# Mutating a nanobody against a bacterial DUF2267 protein

The nanobody covered a largely helical surface of a bacterial DUF2267 domain-containing protein, where aromatic and aliphatic side chains lay beside a few charged ones. Every structure described here, like every gain, loss or unchanged outcome, was computed rather than measured.

Target sequence: MDKLTFIKHVMEHANIQDQQAAERGVQIVFSLLSYRLTEEEQSDVAAQLSPDLKRMWNNRVWAANFYRLSGRRLKYRHLIELMSLVDNEIKREGLPINAEAITKAVFHVLKEHISQGESNDIALMLPGEIRDFYKAA

Starting nanobody: EVQLVESGGGLVQPGGSLRLSCAASGGTLSSEGAGWFRQAPGKEREFVAAISRDRDKKAYADSVKGRFTISADNSKNTAYLQMNSLKPEDTAVYYCAKPKSALSLDWGQGTLVTVSS

In silico complex, binder last:
């Protein structure tokens, strides 16, 4: 699945009309997801993506890993914390999208396009409430 | 507010070298990691290199490994990107970055690097 098709599926599931806003929403969710993954899992996800989607994923991975390299740690365990992080970035950028809707849509579309084994590995890296949300998405 | 100012860009022939500098003002770089990104015409900004706060870890994009080296001099509040064996594909505006929040970076204004014969 190429990047454009991925974004269009996300728009469909989240009822988003603005493609540029949807793309930014995807990038925000990828960044936050990358924070929970090891470098190995980040690489395993990238290996299952088309070249243009892989580039987008890897750019988010490097931004997240850059934050870690700076000695900073992003902690979130509860679903409300994840939603607040997504919503804060949405509001900072003035995006006309809903935080829960975009997060659920991205998780859903990602799971359709990676292996069941990789999806299970991602779920194991997520805290309990967020793991349940990811599995139900 | 921290300001980041890049310098050292220019025109260079393939196989040549440049050293980019990123000076921070209005704050310190020594308490943060530092990194370099680049944007070629018509493309998204992409990661190039990063160095940890303690300067003991470095990361590079696959396209520049073995050719580029990131470093920092805390006494000068400056990060550097040494670029060797430059290729036409390295032509881009190069941006210095530091963390601002978990999902955002502070950026410099950029410095243009053109690799052309």
């Amino acid at each position: 699945m190429d990047k454009l098709t991925f974004i269009k599926h996300v728009m469909e599931h989240a009822n988003i009309q603005d493609q540029q806003a949807a793309e930014r929403g995807v990038q925000i969710v990828f960044s936050l997801l990358s924070y929970r993954l090891t470098e190995e899992e980040q690489s395993d996800v990238a290996a299952q993506l088309s070249p243009d989607l892989k580039r987008m994923w890897n750019n988010r991975v490097w931004a997240a890993n850059f934050y870690r390299l700076s000695g900073r740690r992003l902690k979130y365990r509860h679903l409300i914390e994840l939603m607040s992080l997504v919503d804060n970035e949405i509001k900072r950028e003035g995006l006309p999208i809903n935080a829960e809707a975009i997060t659920k849509a991205v998780f859903h579309v990602l799971k359709e396009h990676i292996s069941q084994g990789e999806s299970n590995d991602i779920a194991l890296m997520l805290p309990g409430e967020i793991r349940d949300f990811y599995k139900a998405a | 507010e921290v300001q980041l100012v890049e310098s050292g860009g220019g025109l260079v022939q393939p196989g040549g070298s440049l050293r980019l500098s990123c000076a921070a003002s209005g704050g310190t770089l020594s308490s943060e990691g530092a990194g370099w990104f680049r944007q070629a015409p018509g493309k998204e900004r992409e990661f190039v290199a990063a160095i940890s706060r303690d300067r003991d870890k470095k990361a590079y994009a696959d396209s520049v490994k073995g050719r580029f080296t990131i470093s920092a001099d805390n006494s000068k509040n400056t990060a550097y990107l040494q670029m060797n064996s430059l290729k036409p594909e390295d032509t881009a505006v190069y941006y210095c970055a530091k963390p601002k929040s978990a999902l955002s970076l502070d950026w410099g204004q950029g410095t243009l690097v053109t690799v052309s014969s």

Residues are numbered sequentially along each chain, not by an antibody scheme. At the start, the binder's CDR2 lay against target Phe66, Leu69 and Ser70, while its CDR3 stretched from target Phe66 and Tyr67 to Leu32 and Glu89. In CDR1, Glu32 formed a salt bridge with target Arg72.

1. With K100E/L103W, the binder was predicted to bind less tightly. In CDR3, Lys100 had hydrogen-bonded through its backbone to target Arg72 and sat near the like-charged Arg92, while Leu103 had packed against target Leu32 and Glu89. The mutant had no reliable pose, so neither the charge reversal nor the bulky indole could be singled out.

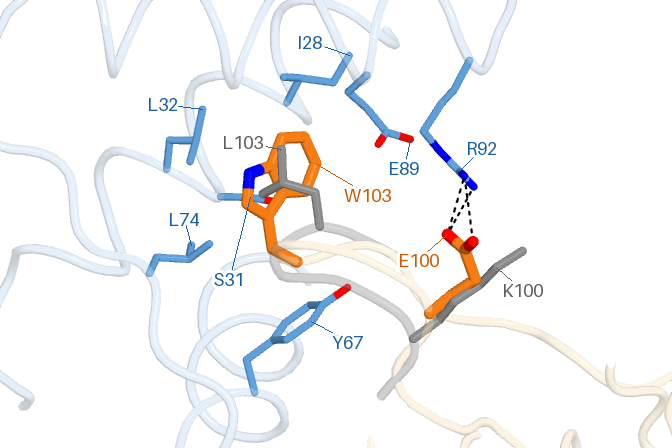
K100E/L103W near target Leu32, Glu89 and Arg92, with old side chains in gray, new ones in orange and target residues in blue. Only one of the repeated predictions is pictured each time, with dashes for its possible hydrogen bonds; a bond that most other predictions lack is treated as absent in the text.

2. R53T/S101G was expected to lower affinity. Arg53 in CDR2 had shared a backbone hydrogen bond with target Leu69 and rested on Ser70, whereas Ser101 in CDR3 had only grazed the target. Glycine may have made CDR3 too flexible, but the complex could not be modelled with confidence.

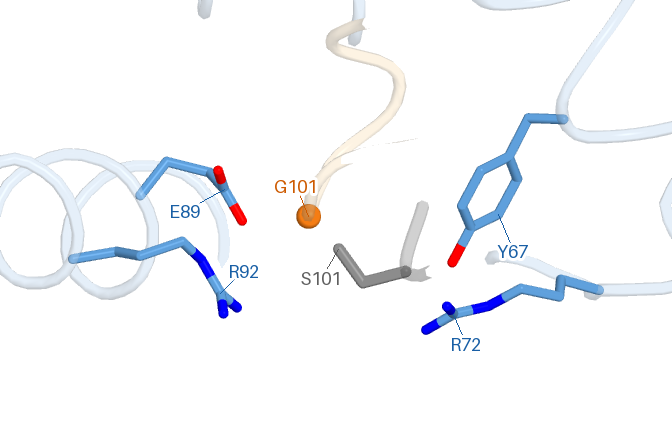
S101G with target Tyr67, Arg72, Glu89 and Arg92.

3. P99L was predicted to bind more loosely than the running best, still the starting design. Pro99 in CDR3 had nestled against target Phe66, Tyr67, Ser70 and Arg72. No dependable pose emerged with leucine, suggesting that proline's compact ring both fitted this site and shaped the loop.

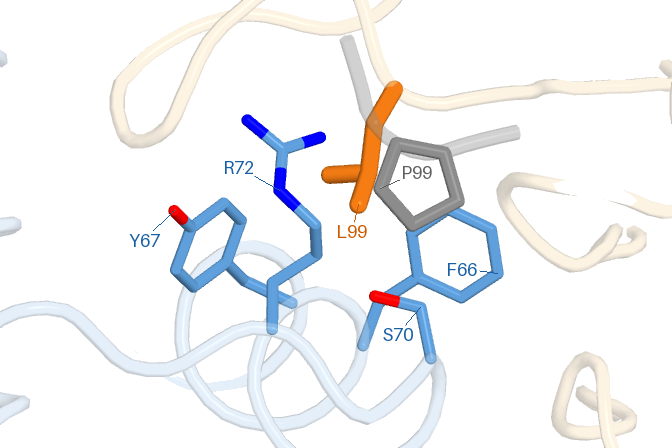
P99L with target Phe66, Tyr67, Ser70 and Arg72.

4. L105F was computed to make a tighter binder, and it was carried forward. Both the old and the new CDR3 side chains packed against target Phe66. The partner was unchanged, but an aromatic ring probably offered it a broader nonpolar surface.

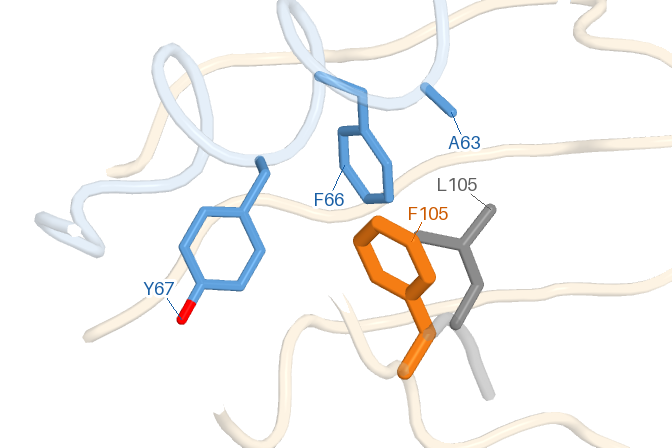
L105F with target Ala63, Phe66 and Tyr67.

5. With A59F/K100E, predicted binding worsened. In CDR2, Phe59 packed against target Leu69, which alanine had only brushed. Glu100 retained the backbone hydrogen bond to target Arg72 and added a salt bridge to Arg92. These apparently favorable contacts did not explain the decline, and the pair was dropped.

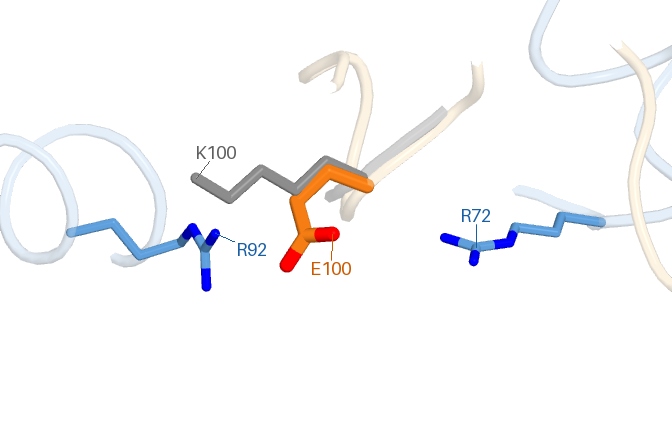
K100E with target Arg72 and Arg92, the old binder superimposed on the new pose.

6. With A34M, the binder was predicted to bind about as tightly as before. At this CDR1 position, methionine made only glancing contact with target Phe66, as alanine had. The extra length seemed to add nothing, and Ala34 stayed.

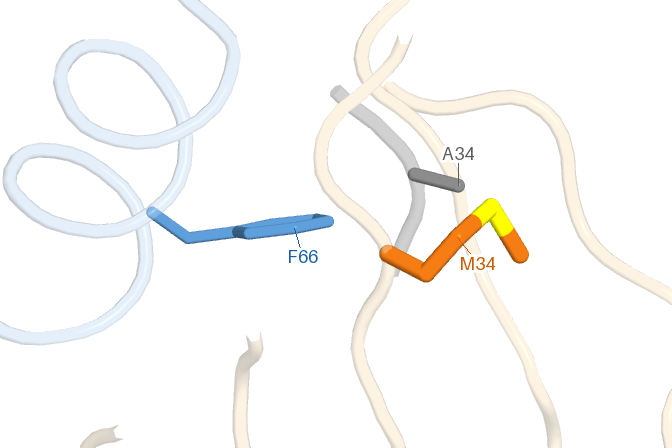
A34M with target Phe66.

7. G33A/L103F was expected to raise affinity, and became the running best. Gly33 in CDR1 had made a backbone hydrogen bond with target Ser70, whereas alanine packed against Phe66, Leu69 and Ser70. Leu103 had lain against target Ser31, Leu32, Tyr67 and Leu74 in the preceding model. Phenylalanine contacted Ile28, Ser31, Leu32 and Glu89, and its backbone hydrogen-bonded to Arg24. Although binder Pro99 lost contact with target Arg72, the added nonpolar surface at either site could have accounted for the gain.

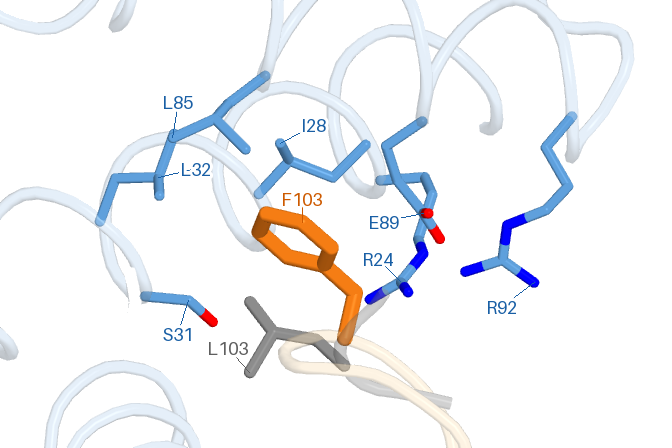
L103F with target Arg24, Ile28, Ser31, Leu32 and Glu89, the old binder superimposed on the new pose.

8. A102F was predicted to bind more tightly than the running best, and was retained. Alanine at this CDR3 position had packed against target Tyr67 and Leu74. Phenylalanine kept both and also reached Ser31, Leu32, Tyr35 and Ala64, apparently filling a largely hydrophobic pocket. This seemed to outweigh the neighboring Phe103's loss of its contacts with target Arg24 and Ser31.

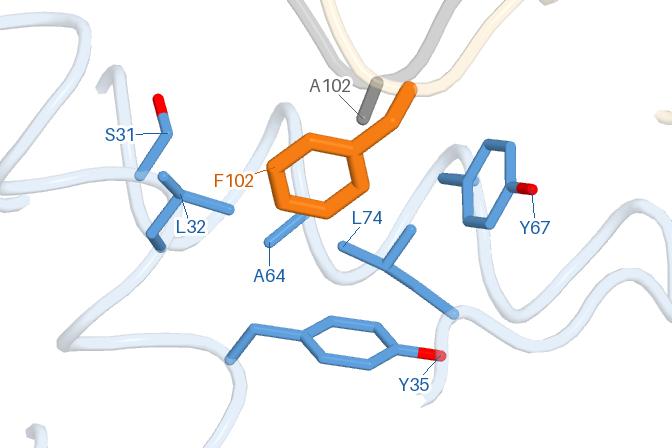
A102F with target Ser31, Leu32, Tyr35, Ala64, Tyr67 and Leu74.

9. E32N/S104V was computed to make a far tighter binder, and both mutations were carried forward. Asn32 gave up the salt bridge to target Arg72, only skimming that residue and Ser70. In CDR3, Val104 was as marginal a neighbor of target Arg92 as serine had been. Binder Lys98 no longer lay near target Arg72, which may have eased repulsion, but the contacts did not readily explain so large a gain.

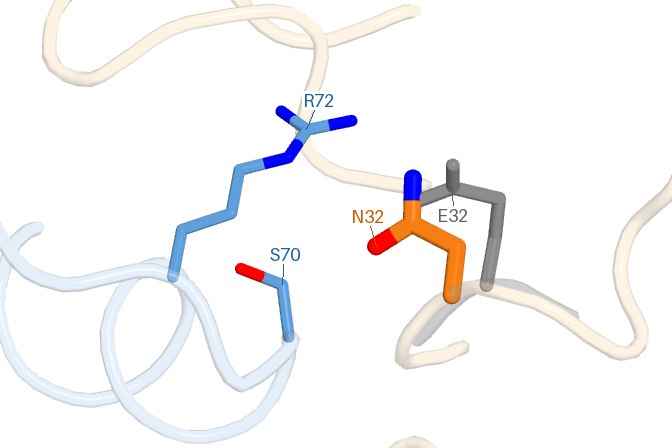
E32N with target Ser70 and Arg72.

10. With R53Q/P99S, predicted binding became much worse. Gln53 preserved arginine's contacts and added a hydrogen bond to the backbone of target Gly71. Ser99 hydrogen-bonded to target Arg72 and still met Phe66, but lost proline's packing against Tyr67 and Ser70. The new polar bonds were perhaps poor compensation for proline's fit and rigidity, although neither mutation was tested alone.

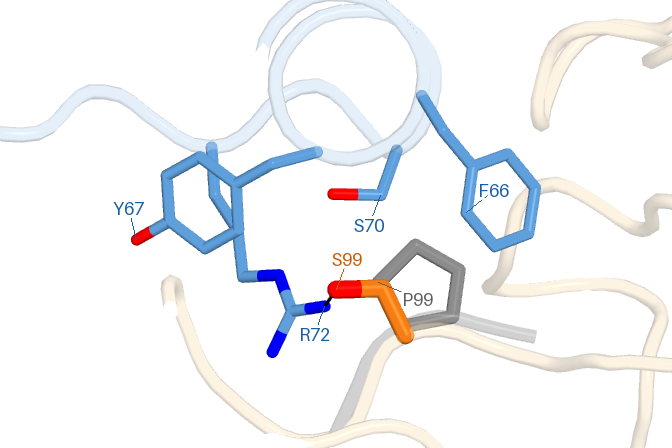
P99S with target Phe66, Tyr67, Ser70 and Arg72.

11. With A34Y/R53V, the binder was predicted to bind less tightly. Tyr34 remained only marginally in touch with target Phe66, and Val53 lost arginine's hold on Leu69 and Ser70. Binder Ser30, Arg45 and Ser52 gained hydrogen bonds, but Ala33 came away from target Phe66 and Leu69, and Ala97 from Phe66. The loss of close packing plausibly mattered more.

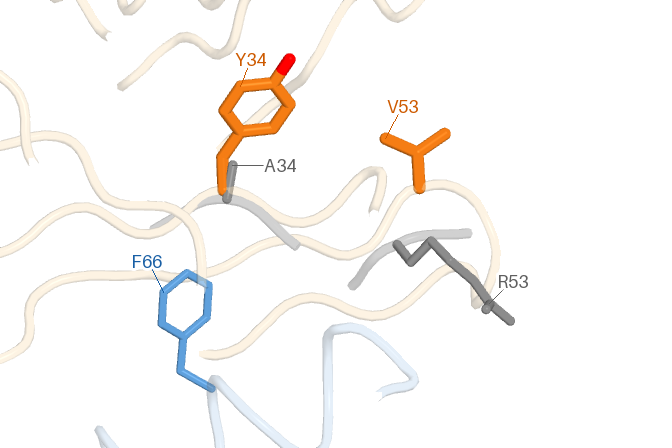
A34Y/R53V with target Phe66, the old binder superimposed on the new pose.

12. A33V/A50T was expected to lower affinity sharply. Val33 met the same target residues as alanine, and Thr50 in CDR2 still packed against target Phe66. However, binder Arg53 lost its backbone hydrogen bond to target Leu69 and its contact with Ser70. One or both branched side chains may have been too large to let CDR2 settle.

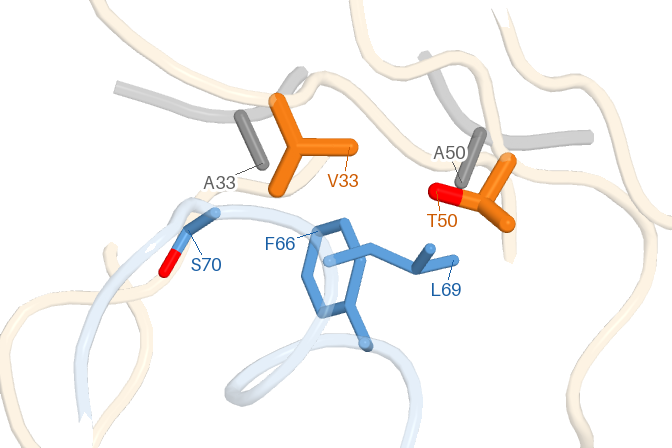
A33V/A50T with target Phe66, Leu69 and Ser70.

13. N32Q/F103I was predicted to bind far more loosely than the running best. Gln32 only grazed target Arg72. Ile103 kept phenylalanine's contacts with target Ile28 and Glu89, but exchanged Leu32 for Arg24 and Gln27. Binder Phe102 also gained target Glu89 while losing Tyr35 and Ala64, suggesting that CDR3 had slipped toward a more polar surface.

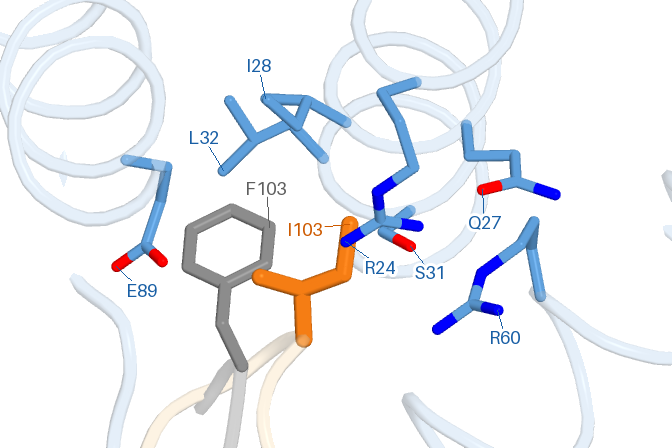
F103I with target Arg24, Gln27, Ile28, Leu32 and Glu89.

14. P99R/S101P was computed to make a much looser binder. Pro99 had packed against target Phe66, Tyr67 and Ser70, while Ser101 had scarcely met Tyr67 and Arg72. The mutant could not be placed reliably. A positive charge near target Arg72, or a loop distorted by moving its proline, might have been responsible.

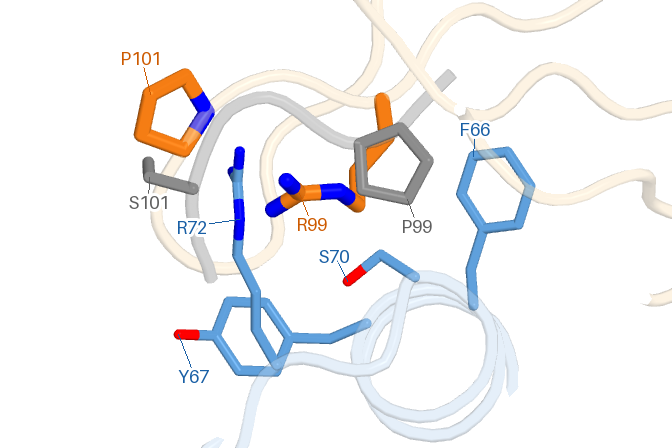
P99R/S101P with target Phe66, Tyr67, Ser70 and Arg72.

15. With A34M/F102Y, predicted binding fell steeply. Met34 again only brushed target Phe66. Tyr102 kept Tyr67 and Leu74 but left Ser31, Leu32, Tyr35 and Ala64 for Leu85 and Glu89. Binder Phe103 shifted onto target Ser31, Tyr35 and Ala63, while binder Ser52, Arg53 and Pro99 each lost packing. Because A34M alone had been neutral in an earlier background, the likelier cause was a hydroxyl group that the pocket could not accommodate.

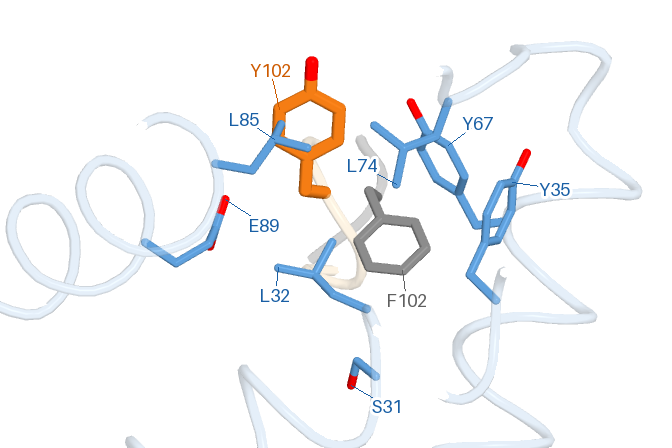
F102Y with target Ser31, Leu32, Tyr35, Tyr67, Leu74, Leu85 and Glu89.

The best design was that of trial 9, carrying E32N/G33A/A102F/L103F/S104V/L105F. It had a confidently modelled interface and was predicted to bind far more tightly than the starting nanobody.

Final nanobody: EVQLVESGGGLVQPGGSLRLSCAASGGTLSSNAAGWFRQAPGKEREFVAAISRDRDKKAYADSVKGRFTISADNSKNTAYLQMNSLKPEDTAVYYCAKPKSFFVFDWGQGTLVTVSS

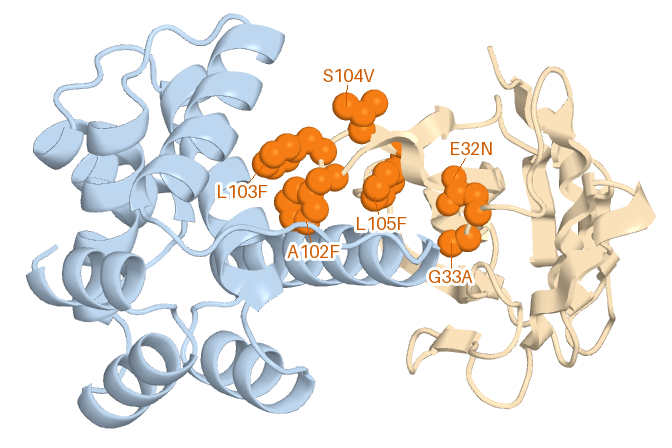
The final complex, with the target in pale blue, the binder in pale orange and the mutated side chains as orange spheres.

Against this target, the predictions favored aromatic packing from CDR3. Phe102 filled the pocket around target Leu32, Tyr35 and Tyr67, and Phe105 covered target Ala63 and Phe66, each supported by a single mutation. Phe103, against target Ile28 and Leu32, arrived in a pair, as did Asn32 and Val104. Around target Phe66, Leu69 and Ser70, the predictions favored compact Ala33, Ala50 and Pro99, with Arg53 holding its backbone hydrogen bond. They disfavored replacing Pro99 and, on the evidence of paired mutations, replacing Arg53, branching at positions 33 and 50, or adding a hydroxyl at 102. Extra salt bridges and hydrogen bonds did not by themselves ensure better predicted binding.